Interviewer: What is the target, and where does the binder sit?

Designer: It is an HTH luxR-type domain-containing protein from Oscillospiraceae, possibly just one domain of it. The binder, a nanobody, is modelled against a helical surface with both hydrophobic and charged side chains. All structures and outcomes here are computed, with no experiment behind them.

Interviewer: The target sequence is: MTGRAKRIYFLLKNKSKENETERAMILKTAEEILTLKQWLVFRMKINGERNKEIAKKCGVSEATISEHWVTGLEKVSESCKYMLPVLRFSAEKSEGGRFLCEEWNAL

The starting nanobody is: QVQLQESGGGLVQAGGSLRLSCAASGNTDSINSMGWYRQAPGKEREFVAAIWRRGSTFYADSVKGRFTISRDNAKNTVYLQMNSLKPEDTAVYYCASLGHDYWGQGTQVTVSS

In silico complex, binder last:
């Protein structure tokens, strides 16, 4: 279980101005390091599309989409490993940031 | 296994310019992104700018339009051109990789009013 990957996903979904720098840094990292397929899936997932919808659009199985998503998110997580401690990651410095991580863990 | 060395810091008057350099040595093939952070006395270290291997850049709002980050991949060196310097830019500037725990020793930048 990778808590960092879950926090990154929740951060990308949280559109508050306080997280804008962290979201932009994470998205730039993802665009740079992901394969084209991983990046396509990554963008659709953070925009709220479900695996079934993405699979239909791409003409592949949901399992293939899930693989691209999970693999891509873990790559991004590893590349952002030290970014979060030194950025003003307001979600992590506030009790709301801990709450977002706990919500992910409950899913 | 990667060492980062900053240079180019110093004392400059407000409105002036400085160019910082960060030379990377060792097994640099693993580094995809590099950036600059700064820390003023009594304050938390803060992000300044970053550059990725494919050329994307990103800047903190406080320096956008004044600072330019660039890289020379042949020399494994990242640069920070700092223009229109203000006293609030006074800090120790650190070069770092964004995805690894590699940090330079820091270089002092002091902007006098």
């Amino acid at each position: 279980m990778t808590g960092r990957a879950k926090r990154i996903y929740f951060l990308l979904k949280n559109k508050s101005k306080e997280n804008e720098t962290e979201r932009a840094m994470i998205l730039k990292t993802a665009e740079e390091i992901l394969t084209l397929k991983q990046w396509l899936v990554f963008r659709m997932k953070i925009n709220g599309e479900r695996n079934k919808e993405i699979a239909k659009k791409c003409g592949v199985s949901e399992a293939t989409i899930s693989e691209h998503w999970v693999t891509g998110l873990e790559k991004v997580s590893e590349s952002c490993k030290y970014m979060l401690p030194v950025l003003r990651f307001s979600a992590e410095k506030s009790e709301g940031g801990r709450f977002l991580c706990e919500e992910w863990n409950a899913l | 296994q990667v060492q980062l060395q900053e240079s180019g810091g110093g004392l400059v008057q407000a409105g002036g310019s400085l160019r910082l350099s960060c030379a990377a040595s060792g097994n640099t093939d693993s580094i995809n992104s590099m950036g600059w952070y700064r820390q003023a006395p009594g304050k938390e270290r803060e992000f300044v700018a970053a550059i990725w291997r494919r050329g994307s850049t990103f800047y903190a709002d406080s320096v956008k339009g004044r600072f330019t980050i660039s890289r020379d991949n042949a020399k494994n060196t990242v640069y920070l051109q700092m223009n229109s310097l203000k006293p609030e830019d006074t800090a120790v500037y650190y070069c770092a990789s964004l995805g690894h725990d590699y940090w330079g020793q820091g270089t002092q930048v002091t902007v006098s009013s």

Numbering runs sequentially along each chain, without an antibody scheme. What touches what?

Designer: The binder's CDR2 meets target T21, A24, M25, K28, T29 and E32, and its CDR3 reaches target M25 and Y82. In the framework, F47 lies against target T21 and M25, and Y37 and W103 against target V86.

Interviewer: Every change is in the binder. The first trial is S56M in CDR2, where serine touches target E32 and hydrogen-bonds to it through both backbone and side chain. What happens?

Designer: The predicted effect is negative, and the starting design remains the current lead. The variant has no reliable pose. Losing the hydroxyl and adding bulk may both be costly.

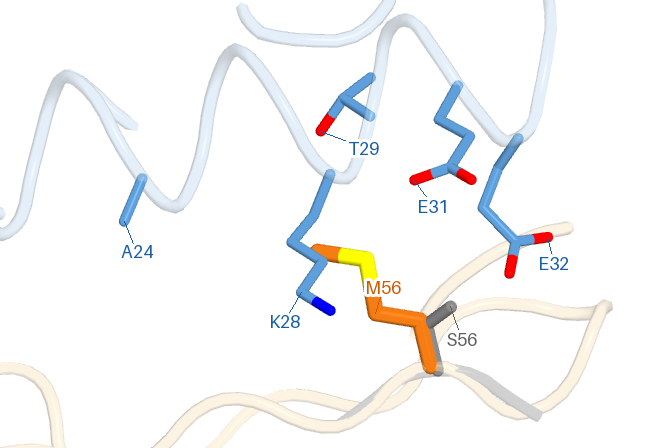
S56M is shown near target K28, E31 and E32, with the old side chain gray, the new one orange and target residues blue. These views use one predicted model apiece and draw its polar contacts as dashes; the text counts only contacts that most of the models share.

Interviewer: What about A50D with L98T? A50 in CDR2 has no stable contact, while L98 in CDR3 rests on target M25.

Designer: The pair is predicted to be deleterious and is dropped. No dependable arrangement emerges. The new charge, the smaller hydrophobic surface or both could be responsible.

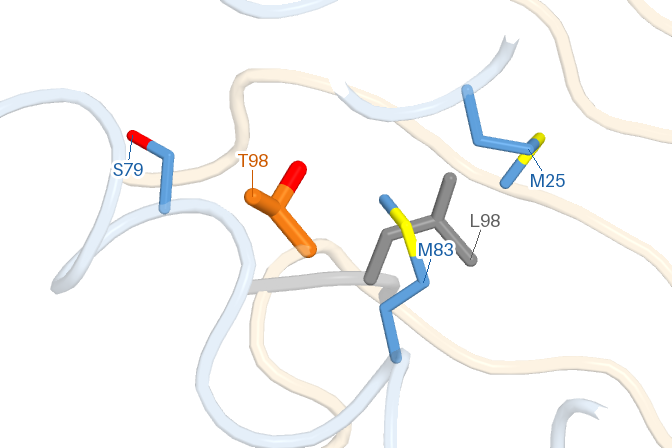
L98T is shown with target M25, S79 and M83.

Interviewer: H100K replaces a CDR3 histidine that only grazes target Y82. How does it fare?

Designer: It is predicted to be neutral, so the current lead stays. The variant's placement is uncertain, but the histidine may have had little to lose in this design.

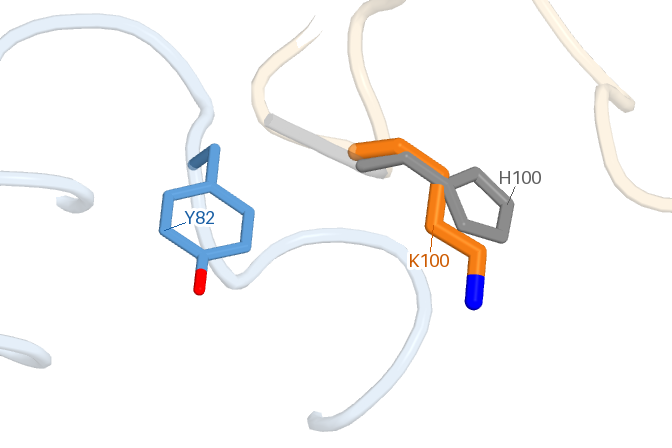
H100K appears beside target Y82.

Interviewer: Next come N32S and W52Y together. Binder N32 in CDR1 brushes target E32 and I33. W52 in CDR2 covers target M25, K28, T29 and E32 and hydrogen-bonds to T29.

Designer: The predicted effect is strongly positive, and this becomes the current lead. S32 only skims target E32, while Y52 keeps K28, T29, E32 and the hydrogen bond. The nanobody shifts, bringing framework Y37, R45 and F47 onto target Y82. Binder F47 leaves target M25, and binder R54 loses its packing and backbone bond to target E32. A smaller ring may allow better seating, but neither change can be credited alone.

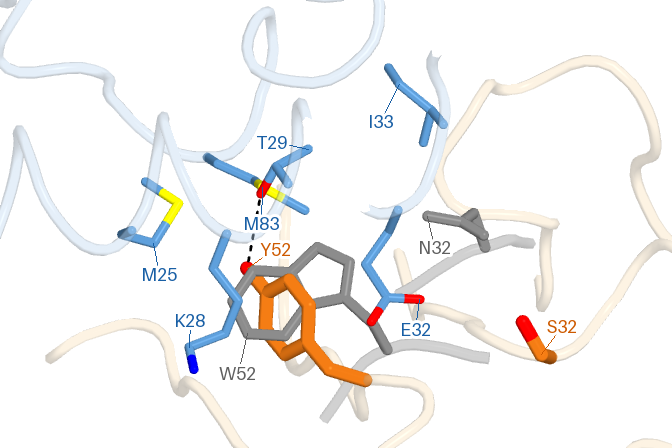
W52Y and N32S are shown with target M25, K28, T29, E32, I33 and M83.

Interviewer: In that design, the backbone of binder L98 hydrogen-bonds to target S79. What does L98P do?

Designer: Proline is predicted to be deleterious, so leucine stays. The backbone bond survives, and binder F47 gains target M25 while F58 gains A24 and K28. However, F47 leaves target Y82, and binder H100 loses its packing and hydrogen bond with target E78. Proline's constrained backbone may reshape CDR3.

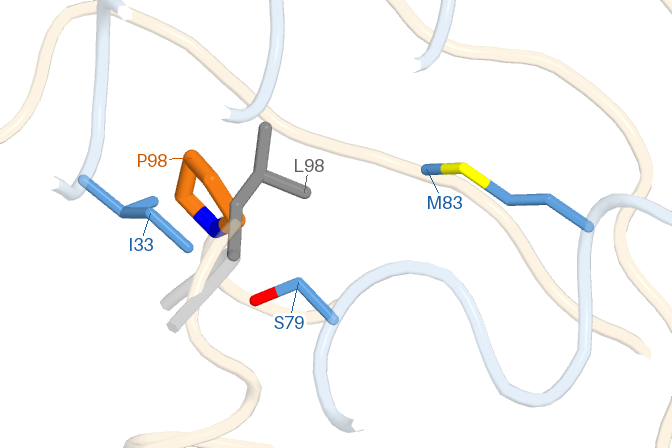
L98P is shown among target I33, S79 and M83.

Interviewer: And Y52R, replacing the ring that lies on target K28, T29 and E32 and bonds to T29?

Designer: It has a large negative predicted effect and is discarded. No convincing pose forms. Arginine could in principle pair with target E32, but it also brings positive charge near K28 and probably cannot replace the ring's packing.

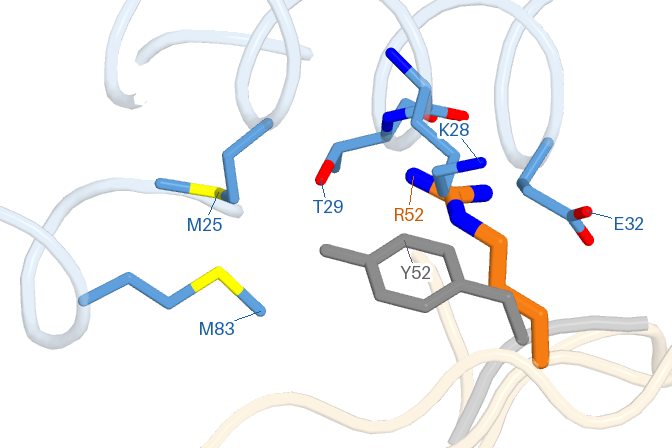
Y52R is drawn with target M25, K28, T29 and E32.

Interviewer: Y52N starts from the same tyrosine and the same contacts. What is the result?

Designer: Asparagine is predicted to be strongly deleterious, and tyrosine is retained. The complex is too uncertain to read contacts from. A short polar amide probably covers too little of the target helix.

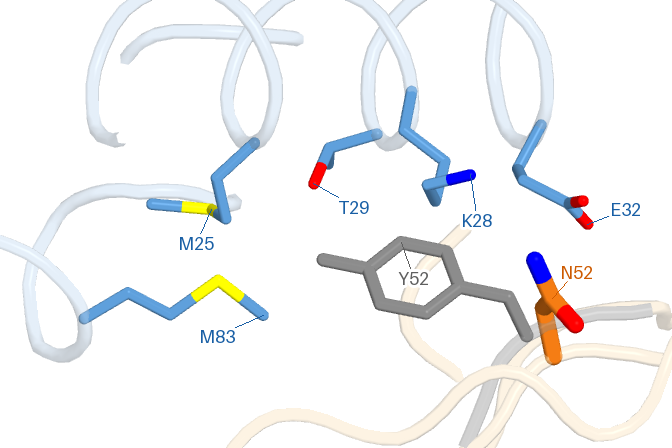
Y52N is drawn with target M25, K28, T29 and E32.

Interviewer: How about L98S, at the leucine whose backbone bonds to target S79?

Designer: The predicted effect is strongly negative, leaving the current lead in place. The variant lacks a trustworthy pose. Serine can offer the same backbone bond, so the leucine side chain seems to matter, perhaps by supporting the loop.

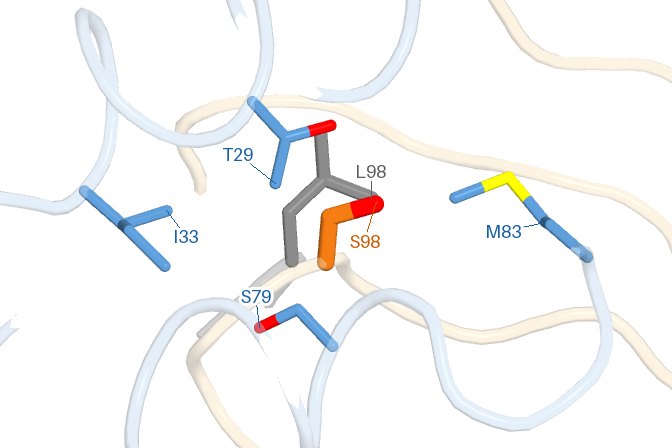
L98S appears with target T29, I33, S79 and M83.

Interviewer: G99H adds a side chain in CDR3, where glycine has only faint contact with target I33, E78 and S79. What follows?

Designer: This change is predicted to be beneficial and joins the current lead. H99 rests on target T29 and hydrogen-bonds to the backbone of S79. The pose moves: binder Y37, R45 and F47 leave target Y82, F47 returns to target M25, Y52 bonds to that methionine's backbone, and binder F58 gains target A24. Histidine probably fills unused space and links two parts of the site.

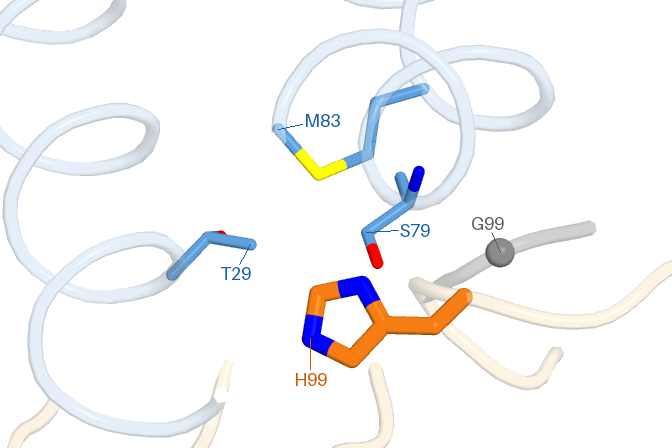
G99H is shown with target T29, S79 and M83.

Interviewer: Binder S56 now leans on target K28. What does S56T bring?

Designer: A negative predicted effect, so serine stays. Threonine also touches K28, and the contacts do not explain the difference.

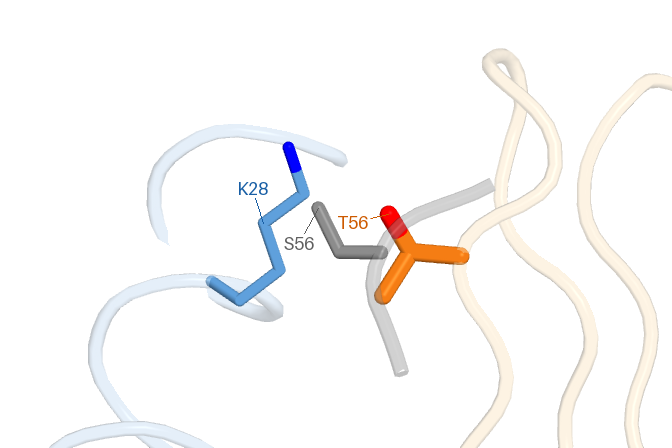
S56T appears beside target K28.

Interviewer: In the current lead, the backbone of CDR2 residue R54 hydrogen-bonds to target E32. What about R54H?

Designer: It is predicted to be deleterious and is not kept. H54 finds no lasting contact, and the binder shifts. Its R53 takes up a backbone bond to target E32, while H99 gains target I33 but loses its bond to S79. Arginine may help hold the orientation, possibly through attraction to the glutamate.

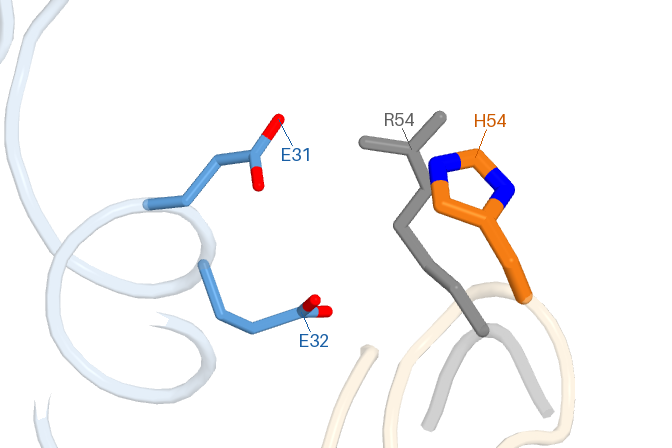
R54H is shown with target E31 and E32.

Interviewer: Binder L98 now sits against target M83. How does its isomer do in L98I?

Designer: The predicted effect is strongly negative, and leucine remains. I98 makes a backbone bond to target S79 in place of the M83 packing, and binder R53 gains a backbone bond to target E32. Isoleucine is similarly hydrophobic but branches closer to the backbone, which suggests that shape matters here.

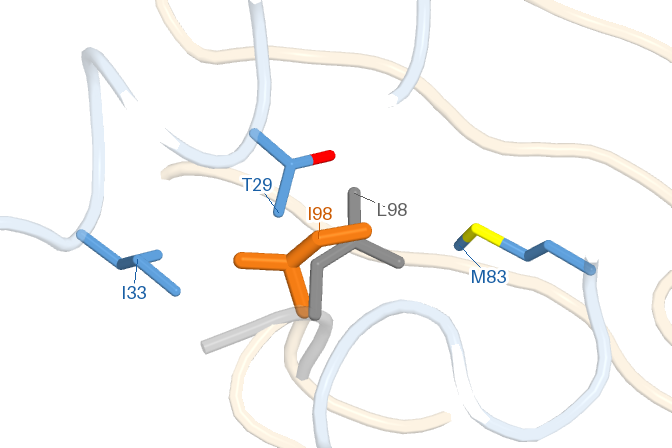
L98I is drawn with target T29, I33 and M83.

Interviewer: The next trial pairs L98G with H99Y. The leucine contacts target M83, and the histidine touches target T29 and bonds to the S79 backbone.

Designer: Together they are predicted to be strongly deleterious, and neither is carried forward. There is no well-defined pose. Glycine removes packing and may loosen the loop, while tyrosine may not reproduce histidine's bond. Their shares cannot be separated.

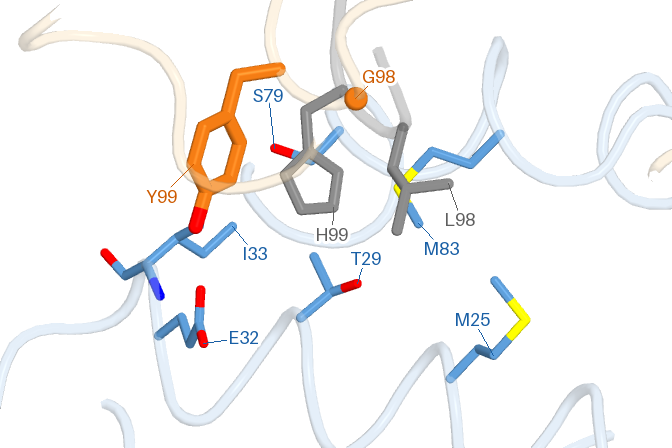
H99Y and L98G are shown with target M25, T29, E32, I33, S79 and M83.

Interviewer: Binder Y52 now spans target M25, K28, T29 and E32, with hydrogen bonds to T29 and the M25 backbone. What happens with Y52H?

Designer: Histidine has a large negative predicted effect, so the current lead stands. The binder cannot be placed reliably. Aromaticity alone seems insufficient, perhaps because this ring is smaller and more polar.

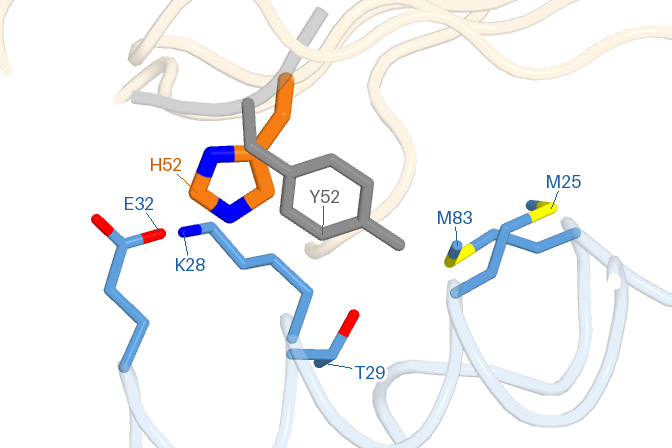
Y52H appears with target M25, K28, T29 and E32.

Interviewer: And L98Q, exchanging the leucine on target M83 for glutamine?

Designer: That is predicted to be strongly deleterious and is set aside. Q98 makes only glancing contact with target T29, S79 and M83. A polar amide is probably a poor substitute for leucine against methionine.

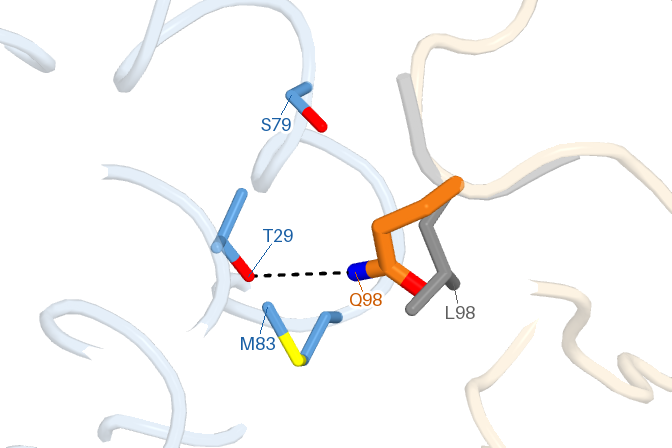
L98Q appears with target T29, S79 and M83.

Interviewer: Y52F removes the hydroxyl from the tyrosine that covers target M25, K28, T29 and E32 and bonds to T29 and the M25 backbone. What is the outcome?

Designer: The predicted effect is positive, and F52 enters the current lead. Both hydrogen bonds go, but the ring touches the same residues, and binder R54 gains packing against target E32. This patch seems chiefly to reward a sizeable nonpolar ring, which can lie on methionine and the carbon stems of lysine and glutamate. The hydroxyl's bonds may not repay the cost of removing it from water.

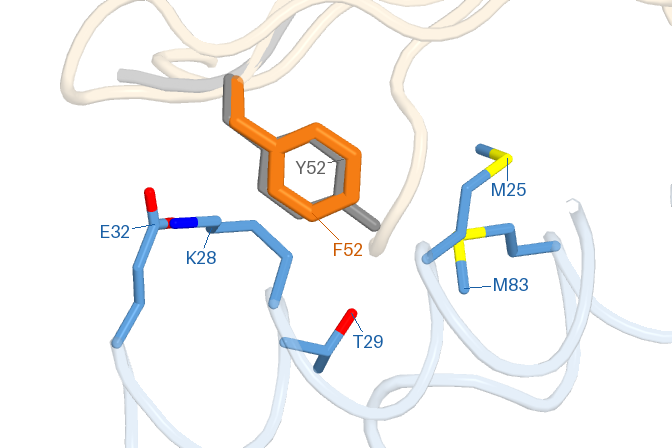
Y52F is shown with target M25, K28, T29 and E32.

Interviewer: What about R53K with Y59L, both in CDR2? R53 just brushes target E32, and Y59 does the same with target T21.

Designer: The combination is predicted to be neutral and is not adopted. Both replacements keep those marginal contacts, suggesting that these side chains carry little of the interface.

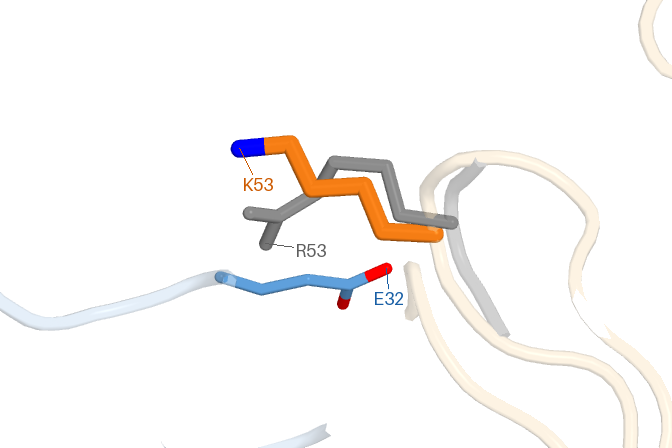
R53K is drawn beside target E32.

Interviewer: F58V changes a CDR2 ring lying across target A24, M25 and K28. How does it compare?

Designer: Its predicted effect is negative, so F58 stays. Valine reaches the same residues. Binder S33 and the R53 backbone gain bonds to target E32, and F47 gains target T21, but F52 comes off target T29 and R54 loses its packing with E32. The smaller side chain probably covers less surface and unsettles its neighbours.

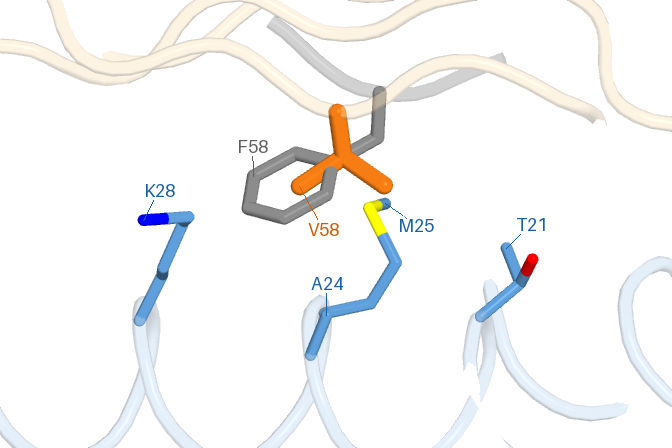
F58V is shown with target T21, A24, M25 and K28.

Interviewer: S33T adds a methyl group to a CDR1 serine that hardly meets target E32. What does that do?

Designer: It is predicted to be strongly deleterious, and serine is kept. T33 has similarly faint contact, while binder R54 loses its packing against target E32. That scarcely explains so large an effect, though crowding within the binder is possible.

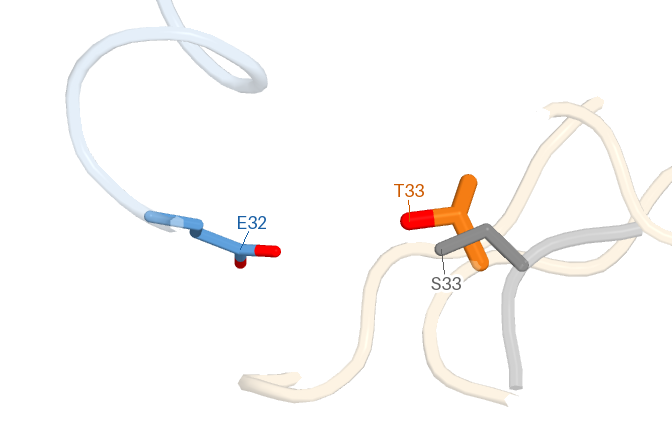
S33T appears beside target E32.

Interviewer: Which design comes out best overall?

Designer: The one carrying N32S, W52F and G99H, with position 52 reached by way of tyrosine. The combined predicted effect is strongly positive relative to the start, and the interface is modelled with confidence.

Its sequence is: QVQLQESGGGLVQAGGSLRLSCAASGNTDSISSMGWYRQAPGKEREFVAAIFRRGSTFYADSVKGRFTISRDNAKNTVYLQMNSLKPEDTAVYYCASLHHDYWGQGTQVTVSS

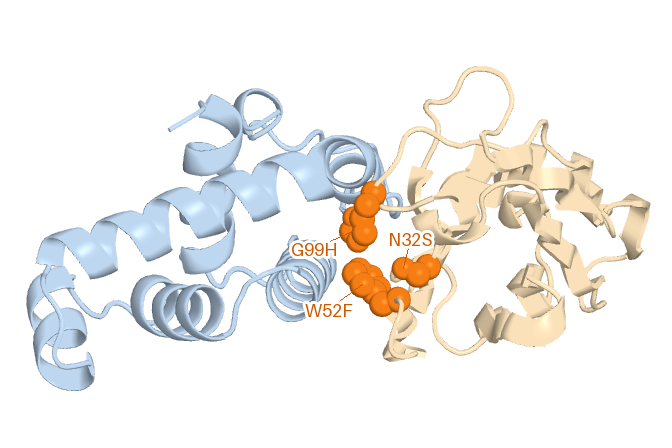
The whole final complex shows the target in pale blue and the binder in pale orange, with side chains that differ from the start as orange spheres.

Interviewer: What does this target want from a binder?

Designer: The predictions favor nonpolar aromatic rings along the target helix from A24 to E32, with binder F52 over M25, K28, T29 and E32, and binder F58 over A24, M25 and K28. Beside them, they favor a small serine at 56, hydrogen-bonded to target K28, and arginine at 54 against target E32.

In CDR3, they favor leucine at 98 against target M83 and histidine at 99 between target T29 and the S79 backbone. Binder D101 meets target Y82, and the framework adds Y37 on target V86, E44 on F89, and F47 on M25 and L87, although no trial tests those positions.

The predictions argue against charged or small polar residues at 52, trimming 58 to valine, and enlarging the serines at 33 or 56. They also argue against replacing L98, even with isoleucine. Overall, they favor closely fitting hydrophobic side chains at the centre of this site, even at the price of hydrogen bonds.